# Designing an antibody Fv against a Rufibacter sorting-domain protein

The starting design was an antibody Fv, modelled against a site of strands and adjoining loops on the secretion system C-terminal sorting domain-containing protein of Rufibacter radiotolerans. All structures and binding effects described here were computed, and none were measured.

Target, possibly one domain of the full protein: MKSEVKSLKTESIKSEERAVAYPVPFYDKATIEFTVEQSGKYVINLYDMNGELVREVKSGTAKAGEKNIVELDGKDLADGMYVARILSSTGKKSIKLLKRR

Starting Fv: VH: DVQLQESGPSLVKPSQTLSLTCSVTGDSITNLSWSWIRKFPGNRLEYMGYVSFSGNTYYNPSLKSRISITRDTSKNQYYLDLNSVTTEDTATYYCANRQGTYWGQGTLVTVSA VL: DIVLTQSPATLSVTPGNSVSLSCRASQSLDLFFHWYQQKSHESPRLLIKYADERASGIPSRFRGRGRGTRFRLSINSVETEDFGMYFCQQLEDDPYTFGGGTKLEIK

Co-folded model of the target and the binder:
């Protein structure tokens, strides 16, 4: 949920956690964009529709409120539906992707 | 379906190098990170290290410079070398991906004179 | 190293009853925490990934919860196939570490 607060006595600005992937469908590669509410460690994993882990996409550290852009190389993926899971210190997000030839 | 299988000797003498192979089928090893984990007598598990999907390695400091994990992408295999073994290295050795989704069946390695 | 302390060491239960297994971390963890089952002569089996998400094929009677330093694995209506060892693992900080295990056995 997006929360916008004009501080009465604080300089903090709450960030909204978002995640999107494009294009849909994708051929050779897809782009995953996400933000986190709290700075910390993240992991992005790709699963097939049977729930099996097929790819470690990226891991690293994300700063709160900054947009992260991650490329998925899907060249060798079979056609079909996939789920990207983004795990961060404050949340879990799932994004559906569709691979087409 | 991803499958892992350990292979290597079941008996190693003290001071020698323990060398194990994990053969991976069902996916390219460049898609995941691959680890070695061992289980000692008494059910204690130790995470030994991994080779990442990009080829970088991490080793448990408890193994210091004794451990090496490598991979051969053309054979779809990755390897454990553990130098200067002692009887305290007797354990069941497992290959697994870093997330713990896929495991080999494990191989018991006994270090004995 | 992050120490994971599992309790109890052994848990005896009559099938059909529910149980809860505990894992305590020596420092606060985020979501990088897993639970495994290991039956005799088998490899570990991932049950719960990232604190509360069931792995593929895991029955709904298994439920993980927790945050910070305290994590629990619940098994509702234990079935005979559930007996064996249970391990927690943290993947928050290197080296990754496991708990000492809880043996779930028939009463």
């Amino acid at each position: 949920m997006k929360s916008e607060v004009k501080s009465l006595k604080t300089e903090s600005i709450k960030s909204e956690e978002r995640a999107v992937a494009y294009p849909v469908p994708f051929y050779d590669k897809a782009t995953i964009e996400f933000t986190v509410e709290q700075s910390g460690k993240y992991v992005i994993n790709l699963y097939d529709m049977n729930g099996e882990l097929v790819r470690e996409v990226k891991s690293g550290t994300a700063k709160a409120g900054e947009k992260n852009i991650v490329e998925l190389d899907g060249k060798d993926l079979a056609d079909g539906m996939y789920v990207a899971r983004i795990l961060s210190s404050t949340g879990k997000k799932s994004i559906k992707l569709l691979k087409r030839r | 379906d991803v499958q892992l299988q350990e292979s290597g000797p079941s008996l190693v003498k003290p001071s020698q190098t323990l060398s194990l192979t994990c053969s991976v089928t069902g996916d390219s090893i460049t898609n995941l990170s691959w680890s070695w984990i061992r289980k000692f007598p008494g059910n204690r598990l130790e995470y030994m290290g991994y080779v990442s999907f990009s080829g970088n390695t991490y080793y448990n400091p408890s193994l210091k410079s004794r451990i090496s994990i490598t991979r051969d992408t053309s054979k779809n295999q990755y390897y454990l070398d553990l130098n200067s073994v002692t009887t305290e290295d007797t354990a069941t050795y497992y290959c697994a991906n870093r997330q713990g989704t896929y495991w080999g069946q494990g191989t018991l390695v006994t270090v004995s004179a | 190293d992050i120490v994971l302390t599992q309790s109890p060491a052994t848990l005896s239960v009559t099938p059909g009853n529910s149980v809860s297994l505990s894992c305590r971390a020596s420092q606060s963890l985020d979501l990088f925490f897993h639970w495994y089952q290991q039956k005799s002569h088998e490899s570990p089996r991932l049950l719960i990934k990232y604190a509360d998400e069931r792995a593929s094929g895991i029955p709904s009677r298994f439920r993980g919860r927790g945050r910070g330093t305290r994590f629990r694995l619940s098994i509702n209506s234990v079935e005979t196939e559930d007996f064996g060892m249970y391990f927690c693992q943290q993947l928050e900080d290197d080296p990754y570490t496991f708990g000492g295990g809880t043996k779930l056995e028939i009463k």

HC and LC denote the binder's heavy and light chains, and numbering is sequential along each chain shown. The HC lay along target Leu53, Arg55 and Glu56, with HC Arg98 forming a salt bridge to Glu56. The LC reached from target Lys41 and Asn45 across to Arg85, Leu87 and Lys92. Each round was built on and compared with the reference, meaning the best design up to that point.

## Round 1: HC Y102K and LC S56G

HC Y102K in CDR-H3, together with LC S56G in CDR-L2, was predicted to impair binding. HC Tyr102 had hydrogen-bonded to the backbone of target Leu53, and LC Ser56 to that of target Asn50. The variant could not be placed reliably, so its contacts are unknown. Either edit may have removed a polar anchor.

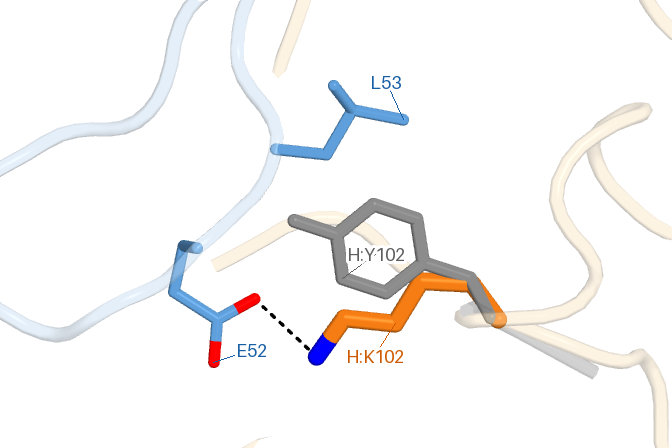
HC Y102K near target Glu52 and Leu53, with the old side chain gray, the new one orange and target residues blue. Only one of the repeated predictions is pictured each time, with dashes for its possible hydrogen bonds; the text goes by what most predictions agree on, which may be fewer bonds.

## Round 2: HC L32G and S33D

The CDR-H1 edits HC L32G and S33D were predicted to destabilize the complex severely, and no dependable pose emerged. HC Leu32 had rested against target Leu53 and Arg55, while HC Ser33 hydrogen-bonded to target Glu56. Glycine offers no side chain to pack, and aspartate would probably repel the glutamate.

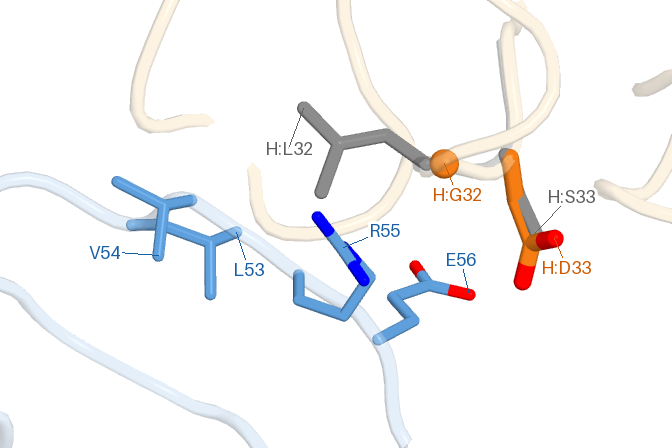
HC L32G and S33D, overlaid on the earlier design's pose, with target Leu53, Val54, Arg55 and Glu56.

## Round 3: HC L32F and LC D52S

Combining HC L32F with LC D52S in CDR-L2 was expected to reduce affinity greatly. The binding mode became uncertain. Phenylalanine keeps the hydrophobicity of HC Leu32 but may fit poorly against target Leu53 and Arg55, and serine cannot reproduce the salt bridge from LC Asp52 to target Lys92.

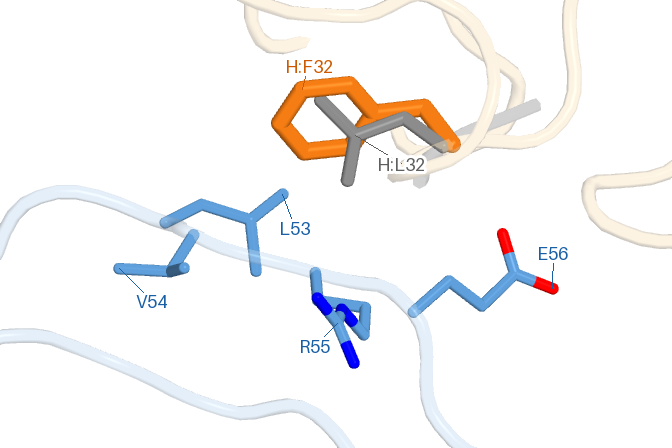
HC L32F beside target Leu53, Val54, Arg55 and Glu56.

## Round 4: HC L32N and LC K49W

HC L32N and the framework edit LC K49W were predicted to be harmful, again without a trustworthy pose. Asparagine put a polar group where leucine had met target Leu53. Tryptophan added bulk where LC Lys49 had only grazed target Tyr47 and Lys92. HC position 32 may need both the shape and the hydrophobicity of leucine, although it was never edited alone.

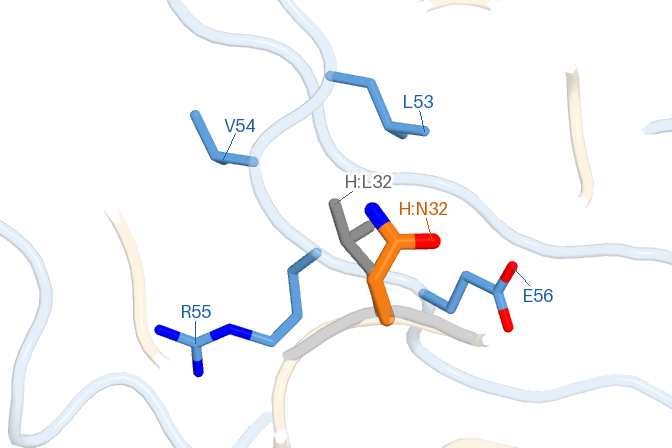
HC L32N, superimposed on the earlier design's pose, with target Leu53, Val54, Arg55 and Glu56.

## Round 5: LC D30S

LC D30S in CDR-L1 was predicted to improve binding, and this design became the reference. Both aspartate and serine lay against target Ser89, so the contacts do not explain the gain. A small neutral side chain may be easier to shield from water beside this uncharged loop residue.

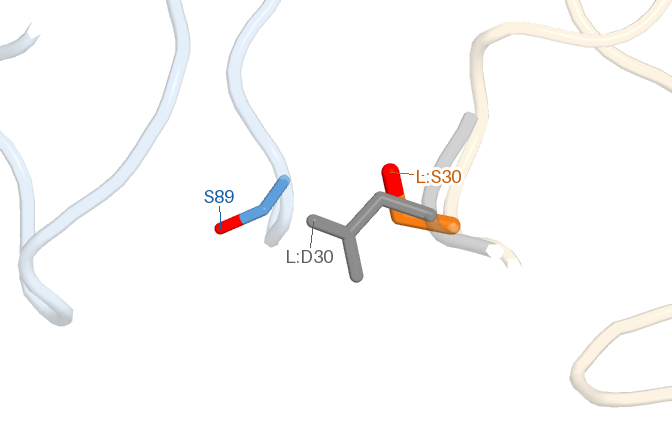
LC D30S next to target Ser89.

## Round 6: LC Y50G and L91G

LC Y50G in CDR-L2 and L91G in CDR-L3 were together expected to reduce affinity. The glycines kept the backbone hydrogen bonds to target Lys92 and Lys41, respectively. However, the tyrosine's hydrogen bond to target Asn45 and its packing against Leu87 disappeared, and HC Gln99 also let go of Asn45. New packing between LC Leu31 and target Leu87, and between HC Gln99 and target Glu56, apparently did not compensate.

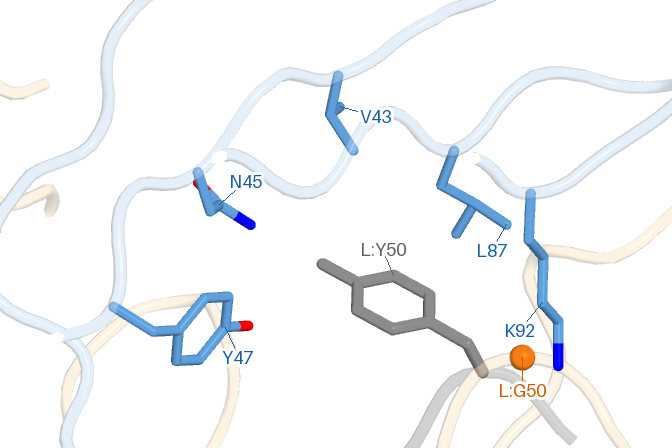
LC Y50G among target Val43, Asn45, Tyr47, Leu87 and Lys92.

## Round 7: HC F53K

On its own, HC F53K in CDR-H2 was predicted to destabilize the complex. Like the phenylalanine, the lysine lay against target Glu56. It added a hydrogen bond to that residue's backbone but formed no salt bridge, and HC Gln99 lost its hydrogen bond to Glu56. A neutral ring may suit this strand better because it also carries the positive Arg55 and Lys58.

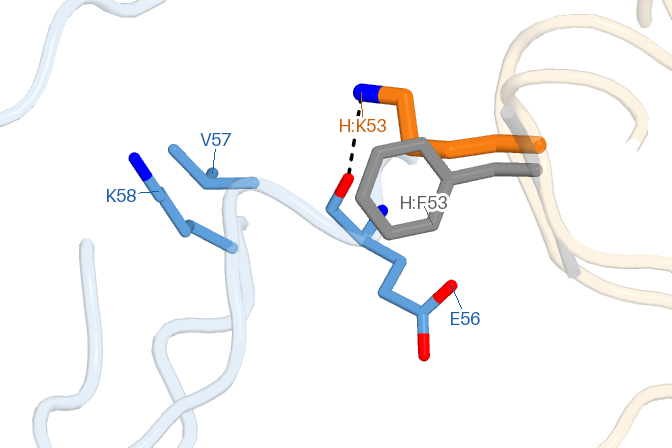
HC F53K alongside target Glu56, Val57 and Lys58.

## Round 8: LC D52E and E92D

LC D52E, paired with E92D in CDR-L3, was predicted to impair binding. Although both edits preserved charge, LC Glu52 failed to keep the salt bridge to target Lys92, and LC Tyr50 lost its backbone hydrogen bond to the same lysine. LC position 92 only brushed target Lys41 before and after. The contacts suggest that side-chain length matters at LC position 52, but that edit was not isolated.

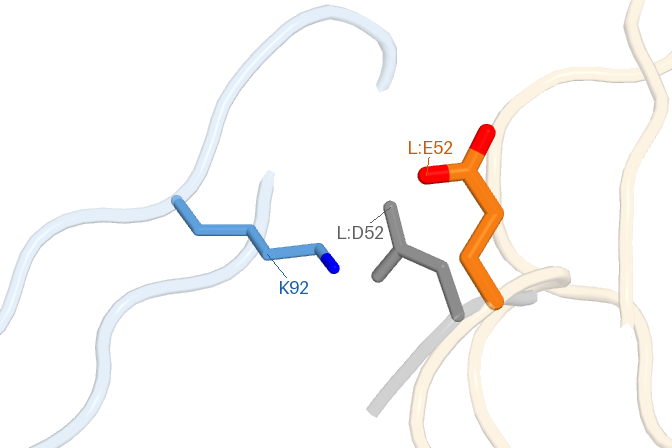
LC D52E and target Lys92.

## Round 9: LC E53A and Y96F

A large loss of affinity was expected from LC E53A in CDR-L2 with Y96F in CDR-L3. The variant had no reliable placement. Alanine removed the carboxylate that had paired with target Arg85, while phenylalanine removed a hydroxyl from a residue only marginally in contact with target Lys41.

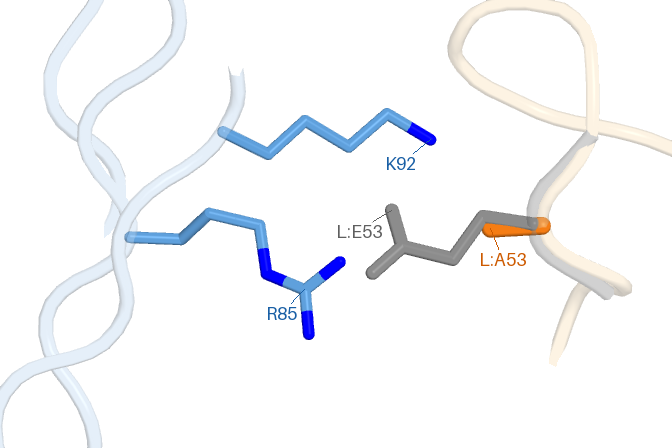
LC E53A near target Arg85 and Lys92.

## Round 10: LC Y50M and Y96V

LC Y50M and Y96V were predicted to be very harmful, leaving the pose unresolved. Methionine might still cover target Leu87, but it lacks the tyrosine's ring and its hydroxyl for bonding to target Asn45. Valine shrank the side chain near target Lys41, which could also have disturbed packing within the Fv.

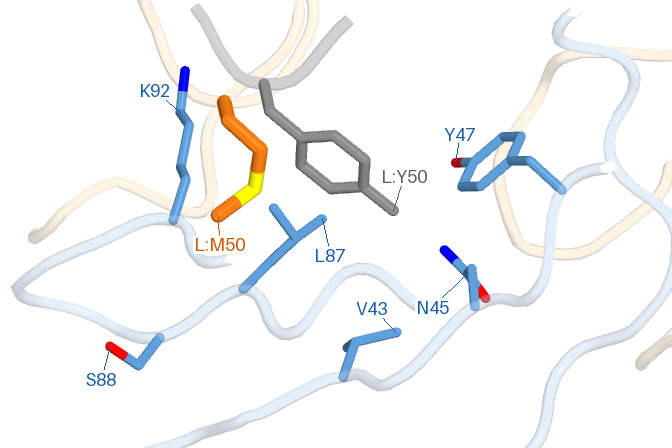
LC Y50M with target Val43, Asn45, Tyr47, Leu87, Ser88 and Lys92.

## Round 11: HC N97Y and LC Y50D

HC N97Y in CDR-H3, made with LC Y50D, was predicted to impair binding severely. No convincing pose resulted. HC Asn97 had only skimmed target Leu53, and a ring there may crowd the loop. Aspartate at LC position 50 would bring a charge toward hydrophobic target Leu87. Like glycine and methionine, it cannot offer tyrosine's combination of ring and hydroxyl, though all of these replacements came with another edit.

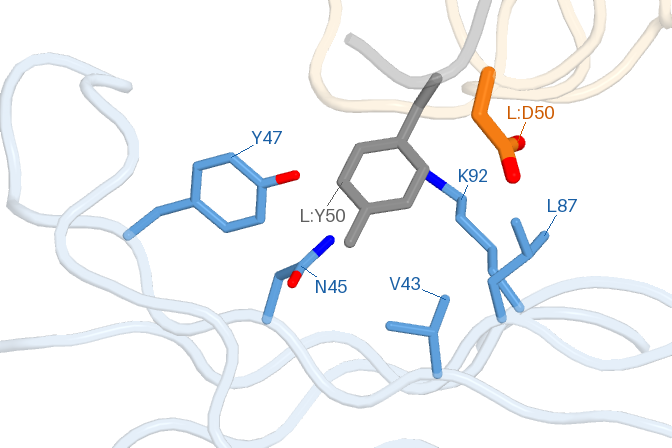
LC Y50D amid target Val43, Asn45, Tyr47, Leu87 and Lys92.

## Round 12: LC E53L and Y96F

With LC E53L and Y96F, the complex was predicted to be strongly destabilized, and its arrangement was uncertain. Leucine restored bulk that alanine had lacked, but it could not form the salt bridge to target Arg85. The shared edit near target Lys41 left the cause ambiguous.

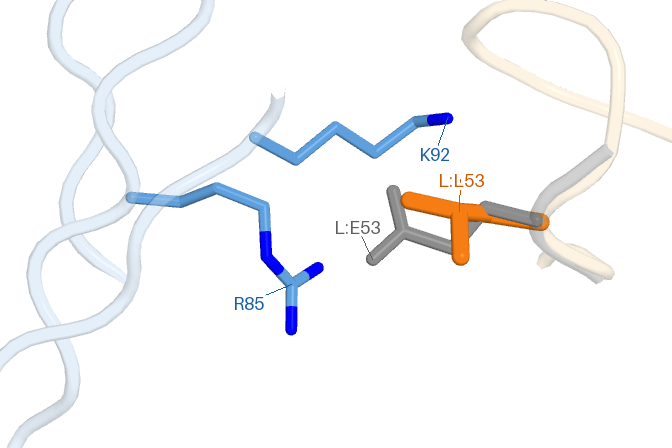
LC E53L beside target Arg85 and Lys92.

## Round 13: LC E53F

LC E53F alone was expected to reduce affinity sharply, and it also lacked a credible pose. Replacing the glutamate that faced target Arg85 was therefore enough to produce a large predicted loss. The alanine, leucine and phenylalanine variants differed in size but fared alike, which suggests that the negative charge was what mattered.

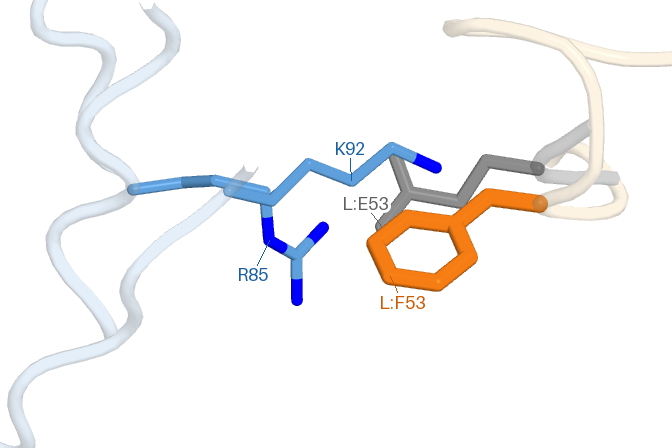
LC E53F with target Arg85 and Lys92.

## Round 14: HC T101I and LC L31I

HC T101I in CDR-H3 and LC L31I in CDR-L1 were predicted to improve binding greatly, and both entered the reference. The threonine had hardly reached target Leu53, whereas isoleucine packed against it, now joined by HC Tyr102. LC Leu31 had lain against target Gly91 and Lys92, while Ile31 met Leu87, Ser88 and Lys92.

Better coverage of these target leucines is a plausible explanation, though neither edit can take the credit alone. The gain came even though HC Gln99 lost its packing with target Leu53 and its hydrogen bond to Glu56, and HC Asp1 sat near the like-charged target Glu52.

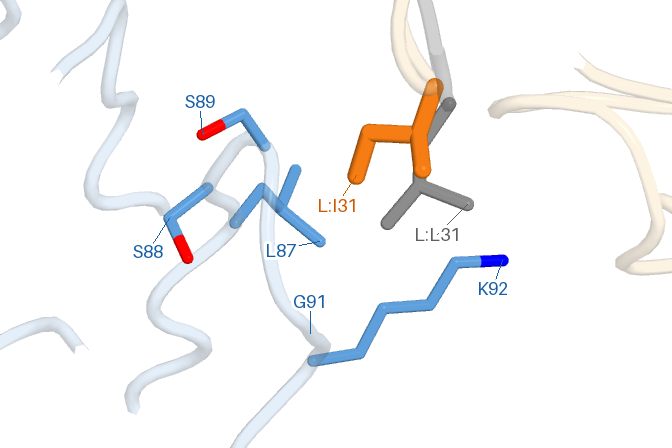
LC L31I with target Leu87, Ser88, Ser89, Gly91 and Lys92.

## Round 15: LC D52Q and E92F

LC D52Q and E92F were predicted to destabilize the complex substantially. Neutral LC Gln52 made no lasting target contact. As with glutamate there, both the salt bridge to target Lys92 and the backbone bond from LC Tyr50 to that lysine were lost. LC Ile31 and Phe32 also came away from target Ser88 and Tyr42, respectively.

LC Phe92 gained a backbone hydrogen bond to target Lys41, LC Ser30 and Arg67 bonded to the backbone of target Ser89, and HC Gln99 regained its bond to target Glu56. These additions apparently could not offset the losses.

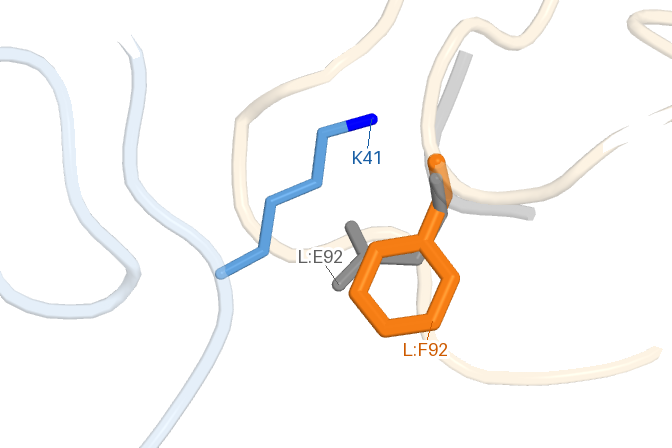
LC E92F next to target Lys41.

## Round 16: HC N31D and S54E

HC N31D in CDR-H1 with S54E in CDR-H2 was expected to enhance affinity, and both edits were carried forward. Aspartate turned the asparagine's hydrogen bond with target Arg55 into a salt bridge, while keeping the packing there and the backbone-to-backbone bond with target Glu56. HC position 54 had no persistent target contact before or after. The salt bridge is the likelier cause, but the edits were not tested separately.

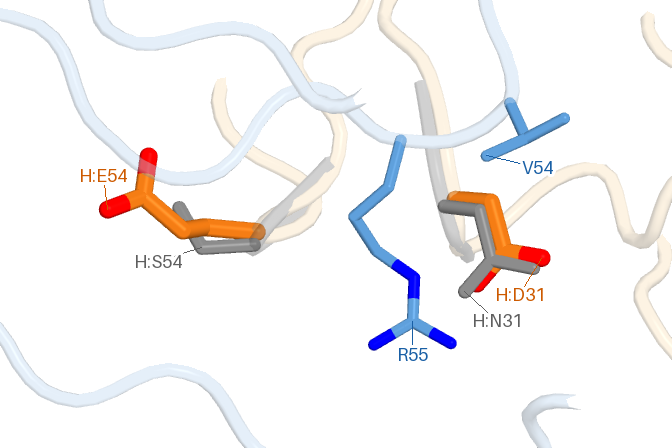
HC N31D and S54E with target Val54 and Arg55.

## The final design

The design from round 16 was the best overall, carrying HC N31D, S54E and T101I with LC D30S and L31I. Its interface was modelled with confidence, and it was predicted to bind far better than the start.

Final Fv: VH: DVQLQESGPSLVKPSQTLSLTCSVTGDSITDLSWSWIRKFPGNRLEYMGYVSFEGNTYYNPSLKSRISITRDTSKNQYYLDLNSVTTEDTATYYCANRQGIYWGQGTLVTVSA VL: DIVLTQSPATLSVTPGNSVSLSCRASQSLSIFFHWYQQKSHESPRLLIKYADERASGIPSRFRGRGRGTRFRLSINSVETEDFGMYFCQQLEDDPYTFGGGTKLEIK

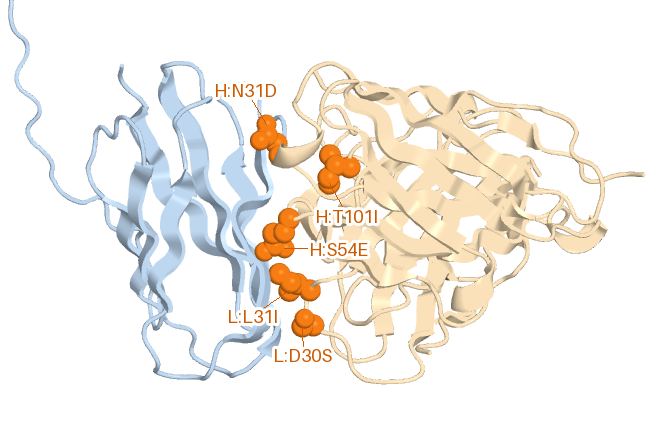
The final complex, with the target pale blue, the binder pale orange and side chains that differ from the start as orange spheres.

## What this target wants from a binder

The predictions favor acidic side chains facing the target's basic residues: HC Asp31 at Arg55, LC Asp52 at Lys92, and LC Glu53 at Arg85 and Lys92. Target Glu56 was held by positive HC Arg98 and small, polar HC Ser33, with aromatic HC Phe53 alongside.

They also favor hydrophobic cover for the target's leucines. HC Leu32, Ile101 and Tyr102 covered Leu53, while LC Ile31, Phe32 and Tyr50 covered Leu87, with Tyr50 also hydrogen-bonding to target Asn45. Beside target Ser89, serine was preferred to aspartate at LC position 30.

The clearest changes to avoid, on the evidence of single edits, are a hydrophobic replacement for LC Glu53 and lysine at HC position 53. Paired edits also argue against replacing HC Leu32, LC Tyr50 or LC Asp52, even with a residue of similar chemistry. New hydrogen bonds did not guarantee a predicted gain when existing contacts were lost.